An antibody Fv against a Lentisphaera Hsp20 protein

The target is an Hsp20-family heat shock protein from Lentisphaera, possibly a single domain of it. The site spanned several strands and their adjoining loops, with hydrophobic, polar and charged side chains.

Target sequence: MKHKVQPLVDIVDSAENFYLYFDLPGVNESDLDVGVEGHVLSVQAKQLIGDPDKPETYREKNYECHYELGETIDVEKIKAKLDQGVLKLDLPKIAKKGPSKIKIDVA

Starting Fv: VH: QVQLQQSGAELVKPGASVKLSCKASGYDFTEYVMHWVKQRPGQGLEWIGEILVGLVPTNYNQIFEGKATLTVDKSSTTAYLQLSSLTSEDSAVYYCARREEGIGAMAYWGQGTSVTVSS VL: DIVMTQSPSSLTVTAGEKVTMTCKSSQSIISRFNGKDELTWYQQIPGQPPKLLIYWASDRHSGVPDRFTGSGSGTDFTLTISSVQAEDLAVYYCQNSYRGLVTFGVGTKLELK

This is the structural model for those sequences.
Amino acid sequence: MKHKVQPLVDIVDSAENFYLYFDLPGVNESDLDVGVEGHVLSVQAKQLIGDPDKPETYREKNYECHYELGETIDVEKIKAKLDQGVLKLDLPKIAKKGPSKIKIDVA
Amino acid sequence: QVQLQQSGAELVKPGASVKLSCKASGYDFTEYVMHWVKQRPGQGLEWIGEILVGLVPTNYNQIFEGKATLTVDKSSTTAYLQLSSLTSEDSAVYYCARREEGIGAMAYWGQGTSVTVSS
Amino acid sequence: DIVMTQSPSSLTVTAGEKVTMTCKSSQSIISRFNGKDELTWYQQIPGQPPKLLIYWASDRHSGVPDRFTGSGSGTDFTLTISSVQAEDLAVYYCQNSYRGLVTFGVGTKLELK
């Protein structure tokens, strides 16, 4: 890649999930690579800009970013969807099993 | 009870760097977005950026790229704002603010840290 | 970037009066994903950090008195105080958070006679 751009991400949270939204107009599924290795989420995308029928206006923009995911993210259940130039990542939180802290007071 | 405790006032020289801290307590530090906001004396609010523990990189207001760096230390539940190459324009009060779950609004604010850049 | 324009810059009123202030965004700030206006109102009393009043243009945050009302949609938003109290002396800021970028208006200062 000639040079890499870190995309701005819209972060939305809920009780059960974090959602990440990336605006990637001109990115086809074949030009998008989203993967997780360990707890590192990687996003690589080739954004096509301009009119392909007018070569002087046409260029490629390359995105690459790596996110360190915390232990509260269930990496095995991450889902990705590309729809009309928007990449949506669903980052489910690990369901809490109901442990409670037992506080030990020391005089 | 949610508390955000910011570090004390800083008097620094032009060209130096400073690192401000925001100690969070009363909630799970890893589950909420933290924002940083600048306010110059007698002026309005200016968003610096946001960070979520366990989801790096952060979002920045582009005018602070190269000026501000947001980091967190999960073990101490502390967020940091580092400002580099200080000028008099960086003299301001800096707030940390926690985002409310499911709402894109800053519901909890630290008391602010005053930074004075003295030539 | 989205510009948030607040007016008036200041208001001087007597206690008990109704106050209206406006906030206009340079473009629609309705979320593409949940249909909510990404518009927030804050109150800042001198010497204090800002306090959240209204989110999603019209939803009152917990503990905010019901004399504070947010309204509007799309680009035009209004904060109304139905009966101004002495403790309402503050600067009021609107904020957008559309598409993960945060911008504030310059504020409206409320003063009491």

Numbering is sequential along each chain; binder residues carry VH or VL, and unprefixed residues are the target's. All structures and binding effects here came from prediction, not measurement. Each mutant was built on and compared with the baseline, the best design up to that point.

Given VH L52H, in CDR-H2, the model expected diminished binding. The leucine had rested against F18, whereas the histidine could not be placed reliably. A polar ring may have suited this hydrophobic spot poorly.

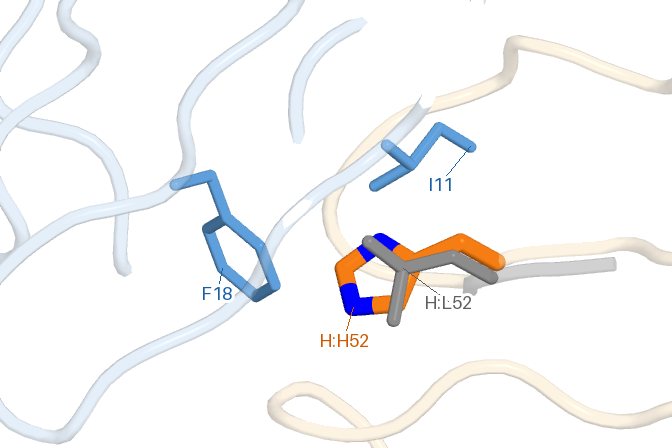
VH L52H near target I11 and F18, with the old side chain gray, the new one orange and target residues blue. Each close-up shows one of several predicted models, with close polar atoms joined by dashes; only those that persist from model to model count as bonds in the text.

Together, VH G54L in CDR-H2 and VH E101L in CDR-H3 enhanced predicted affinity. The glycine had made a backbone hydrogen bond to G70, while its replacement reached F18, G70 and I73. VH L101 lay against D13 and S14, giving up the glutamate's hydrogen bond to the A15 backbone. Added hydrophobic contact or removal of an acid near D13 could have helped, but neither substitution was tested alone. Both entered the baseline.

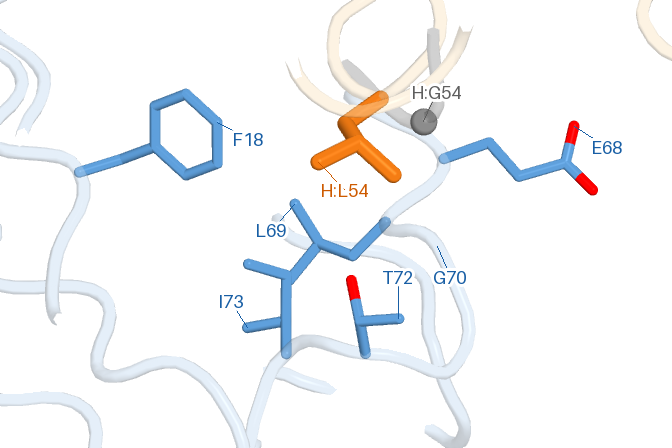
VH G54L with target F18, G70, T72 and I73.

VL F33H, in CDR-L1, was predicted to be affinity-enhancing. The histidine kept the phenylalanine's contacts with V12 and Y21, added Y19 and hydrogen-bonded to Y21. A ring with polar atoms probably suited these tyrosines, and it was carried forward.

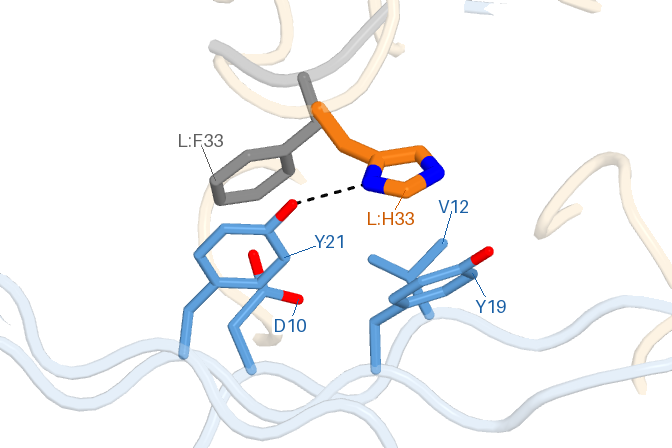
VL F33H with target V12, Y19 and Y21.

Next to the baseline, the CDR-H2 mutant VH T58R bound about equally well in the model. The threonine had no stable contact, and the arginine only grazed Q6, while VH L55 lost touch with I11. The threonine stayed.

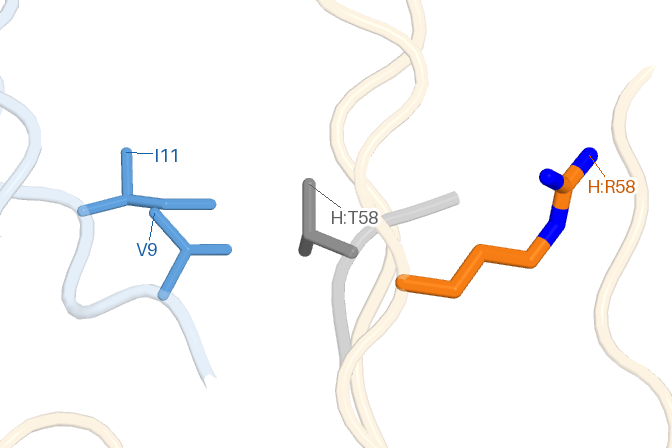
VH T58R with target V9 and I11.

With VH P57I, also in CDR-H2, the model expected greatly improved binding. The baseline's proline made no lasting contact, but isoleucine nestled among V9, I11, L20 and Y67. Nearby, VH L55 exchanged I11 for L69, and VH L54 let go of G70. Filling this hydrophobic patch plausibly outweighed the losses, and the mutant became the baseline.

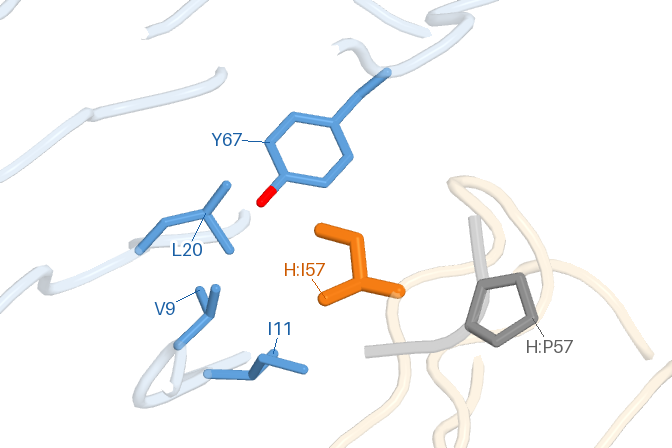
VH P57I with target V9, I11, L20 and Y67.

The VH L52V substitution reduced predicted affinity. Valine touched I11 and F18 as leucine had, although VH I57 lost V9. The shorter, branched side chain perhaps fitted less snugly.

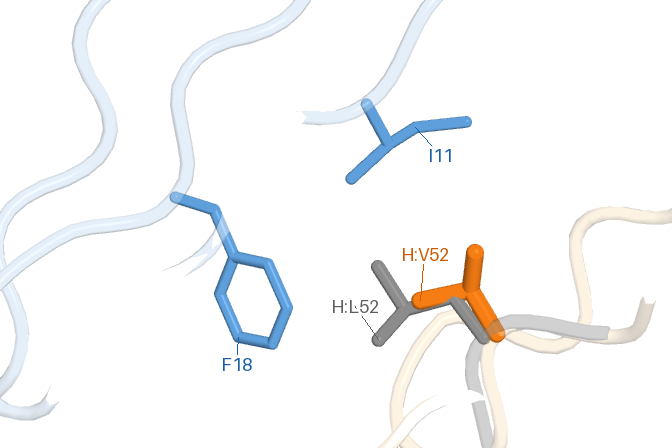
VH L52V with target I11 and F18.

VH L52N was computed to be strongly affinity-reducing. Asparagine kept I11 but lost F18, and VH I57 slipped off L20. Though close to leucine in size, its amide was probably too polar for these neighbors.

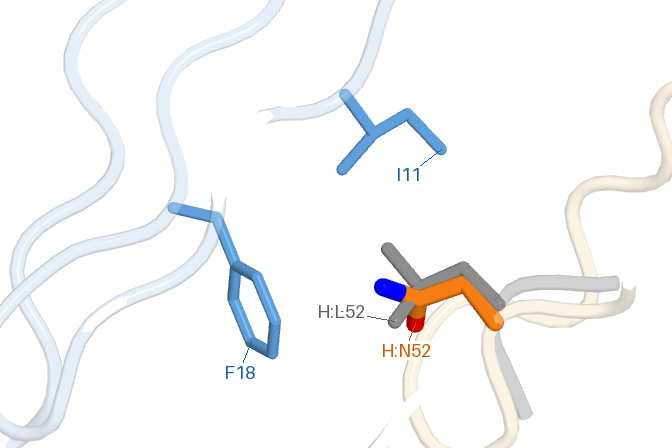
VH L52N with target I11 and F18.

The VH L52K mutant was predicted to bind far worse than the baseline. Lysine retained I11 and F18 and formed a salt bridge with D13, but the bridge from VH D28 to K96 disappeared, as did the contact of VH L101 with S14. The new ion pair apparently could not repay the cost of placing a charge in hydrophobic surroundings.

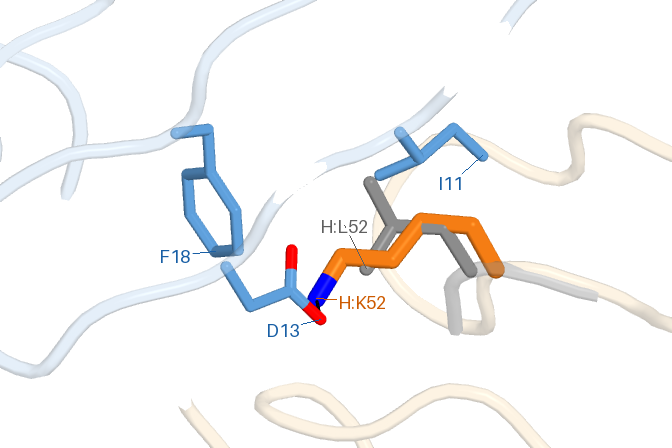
VH L52K with target I11, D13 and F18.

Given VH L55H in CDR-H2 together with VH L101Y, the model expected much weaker binding. The histidine kept L69, added I73 and hydrogen-bonded to the G70 backbone, while the tyrosine added A15 to D13 and S14. However, VH L54 lost I73, and VH I57 lost V9 and I11. Disturbed hydrophobic packing was a likely cause, though neither substitution could be singled out.

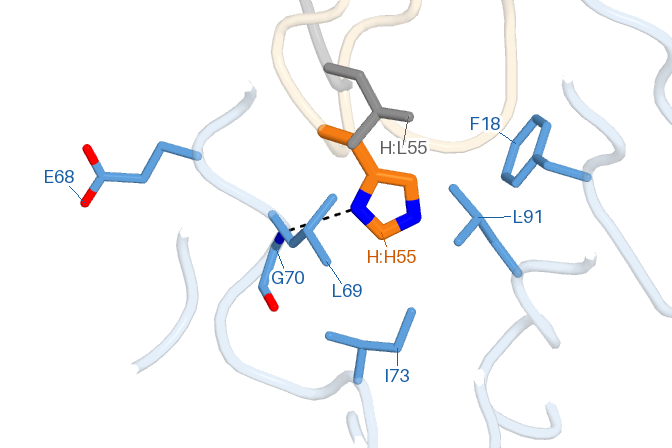
VH L55H with target E68, L69, G70 and I73.

The VH L54I substitution was roughly neutral for predicted affinity. Isoleucine preserved the contacts with F18 and I73 and traded T72 for G70, suggesting that either aliphatic shape could serve. Leucine was retained.

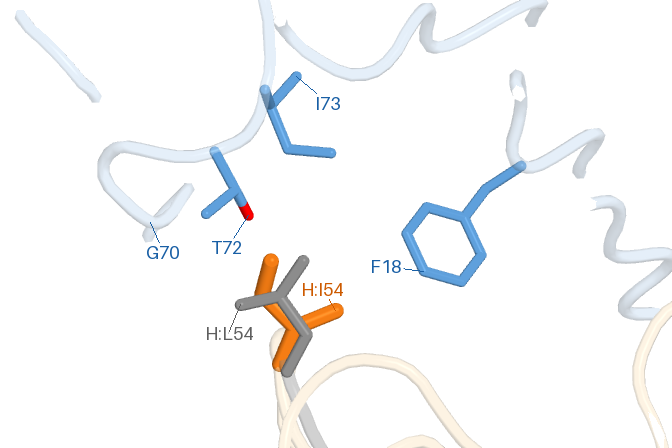
VH L54I with target F18, G70, T72 and I73.

VH G102R, in CDR-H3, came out as affinity-reducing in the model. Arginine kept the glycine's backbone hydrogen bonding to D13 and took over S14 from VH L101, but formed no salt bridge. These contacts did not clearly explain the decline; the loop may have needed glycine's flexibility.

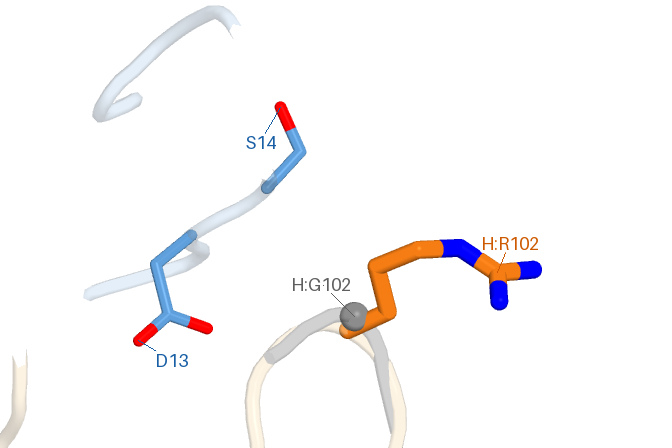
VH G102R with target D13 and S14.

Against the baseline, VH L55E was expected to bind far worse. Glutamate still touched L69 and added a hydrogen bond to the G70 backbone, but VH L54 shifted from F18 and I73 toward G70, and the VH D28 bridge to K96 broke. As in the mutant containing VH H55, a polar group engaging G70 seemed to displace its hydrophobic neighbor.

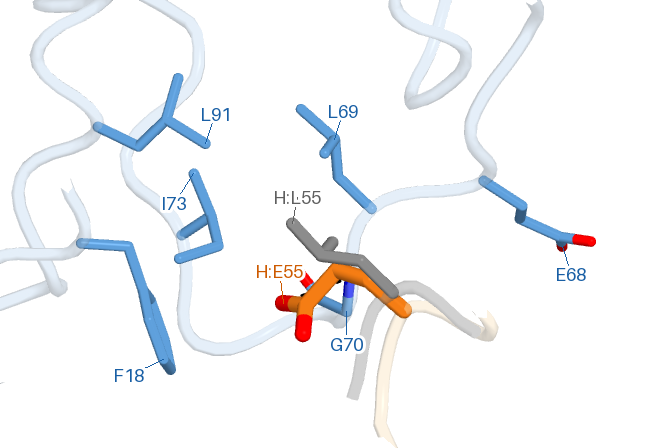
VH L55E with target F18, L69, G70 and I73.

For VH V33F, in CDR-H1, the model expected sharply diminished binding. Valine had only brushed I11 and D13. Phenylalanine pressed against I11, but VH I57 lost L20 and VL L101 lost L8, suggesting that the larger ring crowded the interface.

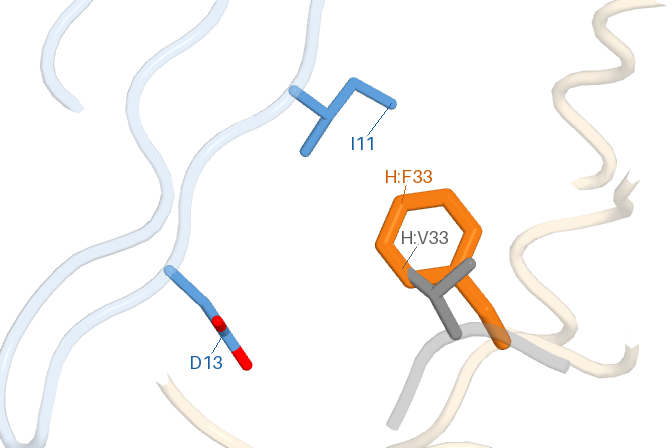
VH V33F with target I11 and D13.

Combining VH V33E with VH L52M reduced predicted affinity. Methionine kept I11 and F18 and reached L20. Glutamate met I11 but put its negative charge beside D13, which lost its salt bridge with VH R99. Repulsion was a plausible cause, but the methionine's own effect remained unknown.

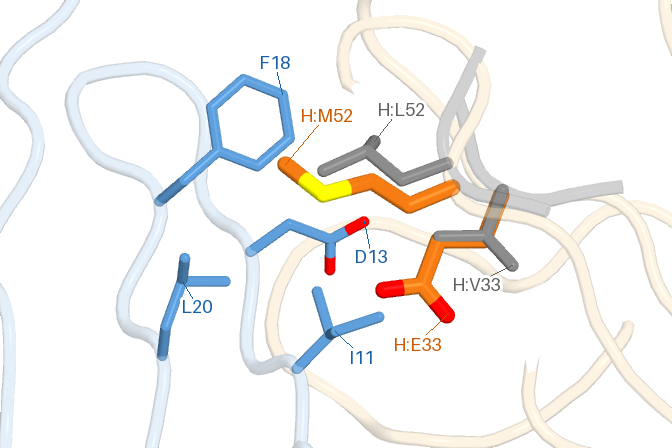
VH L52M and VH V33E with target I11, D13, F18 and L20.

VL L101G, in CDR-L3, was predicted to be about affinity-neutral. Glycine gave up the leucine's contact with L8, while VH R99 gained one with I11. The L8 contact was either minor or compensated, and the baseline stood.

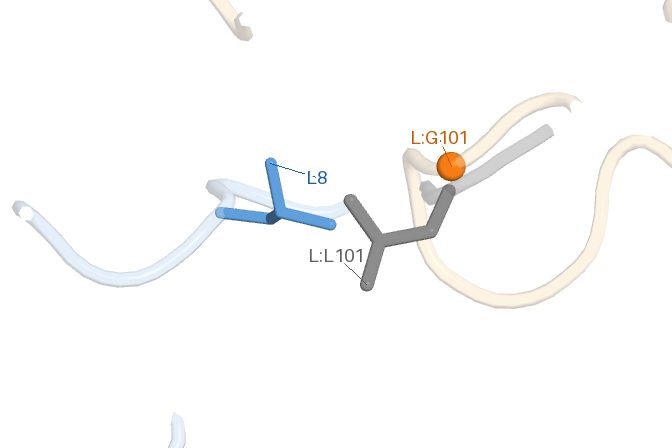
VL L101G with target L8.

The best design overall carried VH G54L, VH P57I, VH E101L and VL F33H. It was predicted to bind far better than the starting Fv, with a confidently modelled interface.

Final Fv: VH: QVQLQQSGAELVKPGASVKLSCKASGYDFTEYVMHWVKQRPGQGLEWIGEILVLLVITNYNQIFEGKATLTVDKSSTTAYLQLSSLTSEDSAVYYCARRELGIGAMAYWGQGTSVTVSS VL: DIVMTQSPSSLTVTAGEKVTMTCKSSQSIISRHNGKDELTWYQQIPGQPPKLLIYWASDRHSGVPDRFTGSGSGTDFTLTISSVQAEDLAVYYCQNSYRGLVTFGVGTKLELK

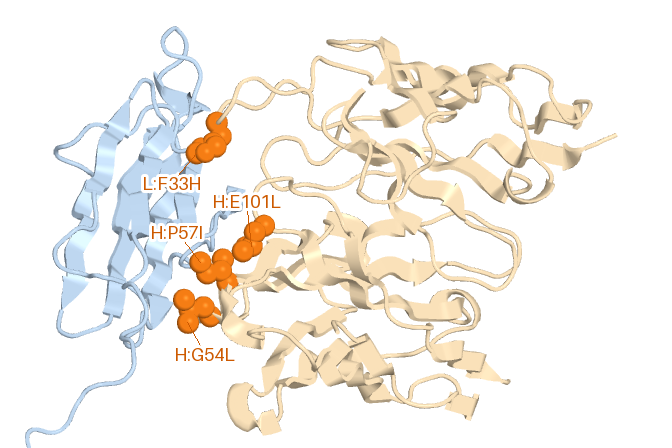
The final complex, with the target pale blue, the binder pale orange and side chains that differ from the start as orange spheres.

Overall, the predictions favored an aliphatic CDR-H2 on the target's hydrophobic surface: isoleucine at VH 57 against V9, I11, L20 and Y67, leucine at VH 52 against I11 and F18, leucine or isoleucine at VH 54 against F18 and I73, and leucine at VH 55 against L69. Beside Y19 and Y21, they preferred a hydrogen-bonding histidine at VL 33. Near D13, they favored small residues at VH 33 and VH 102, with leucine at VH 101 supported only as part of a pair.

Modelled salt bridges surrounded this core, linking VH R99 to D13, VL R32 to D10 and D23, VL R99 to D23, VH D28 to K96 and VH E31 to K93, though these final pairings were not tested directly. The predictions argued against polar or shorter side chains at VH 52, polar ones at VH 55, bulk at VH 33 or VH 102, and probably an acid beside D13. A new hydrogen bond or salt bridge was a poor trade when it unsettled the packing around it.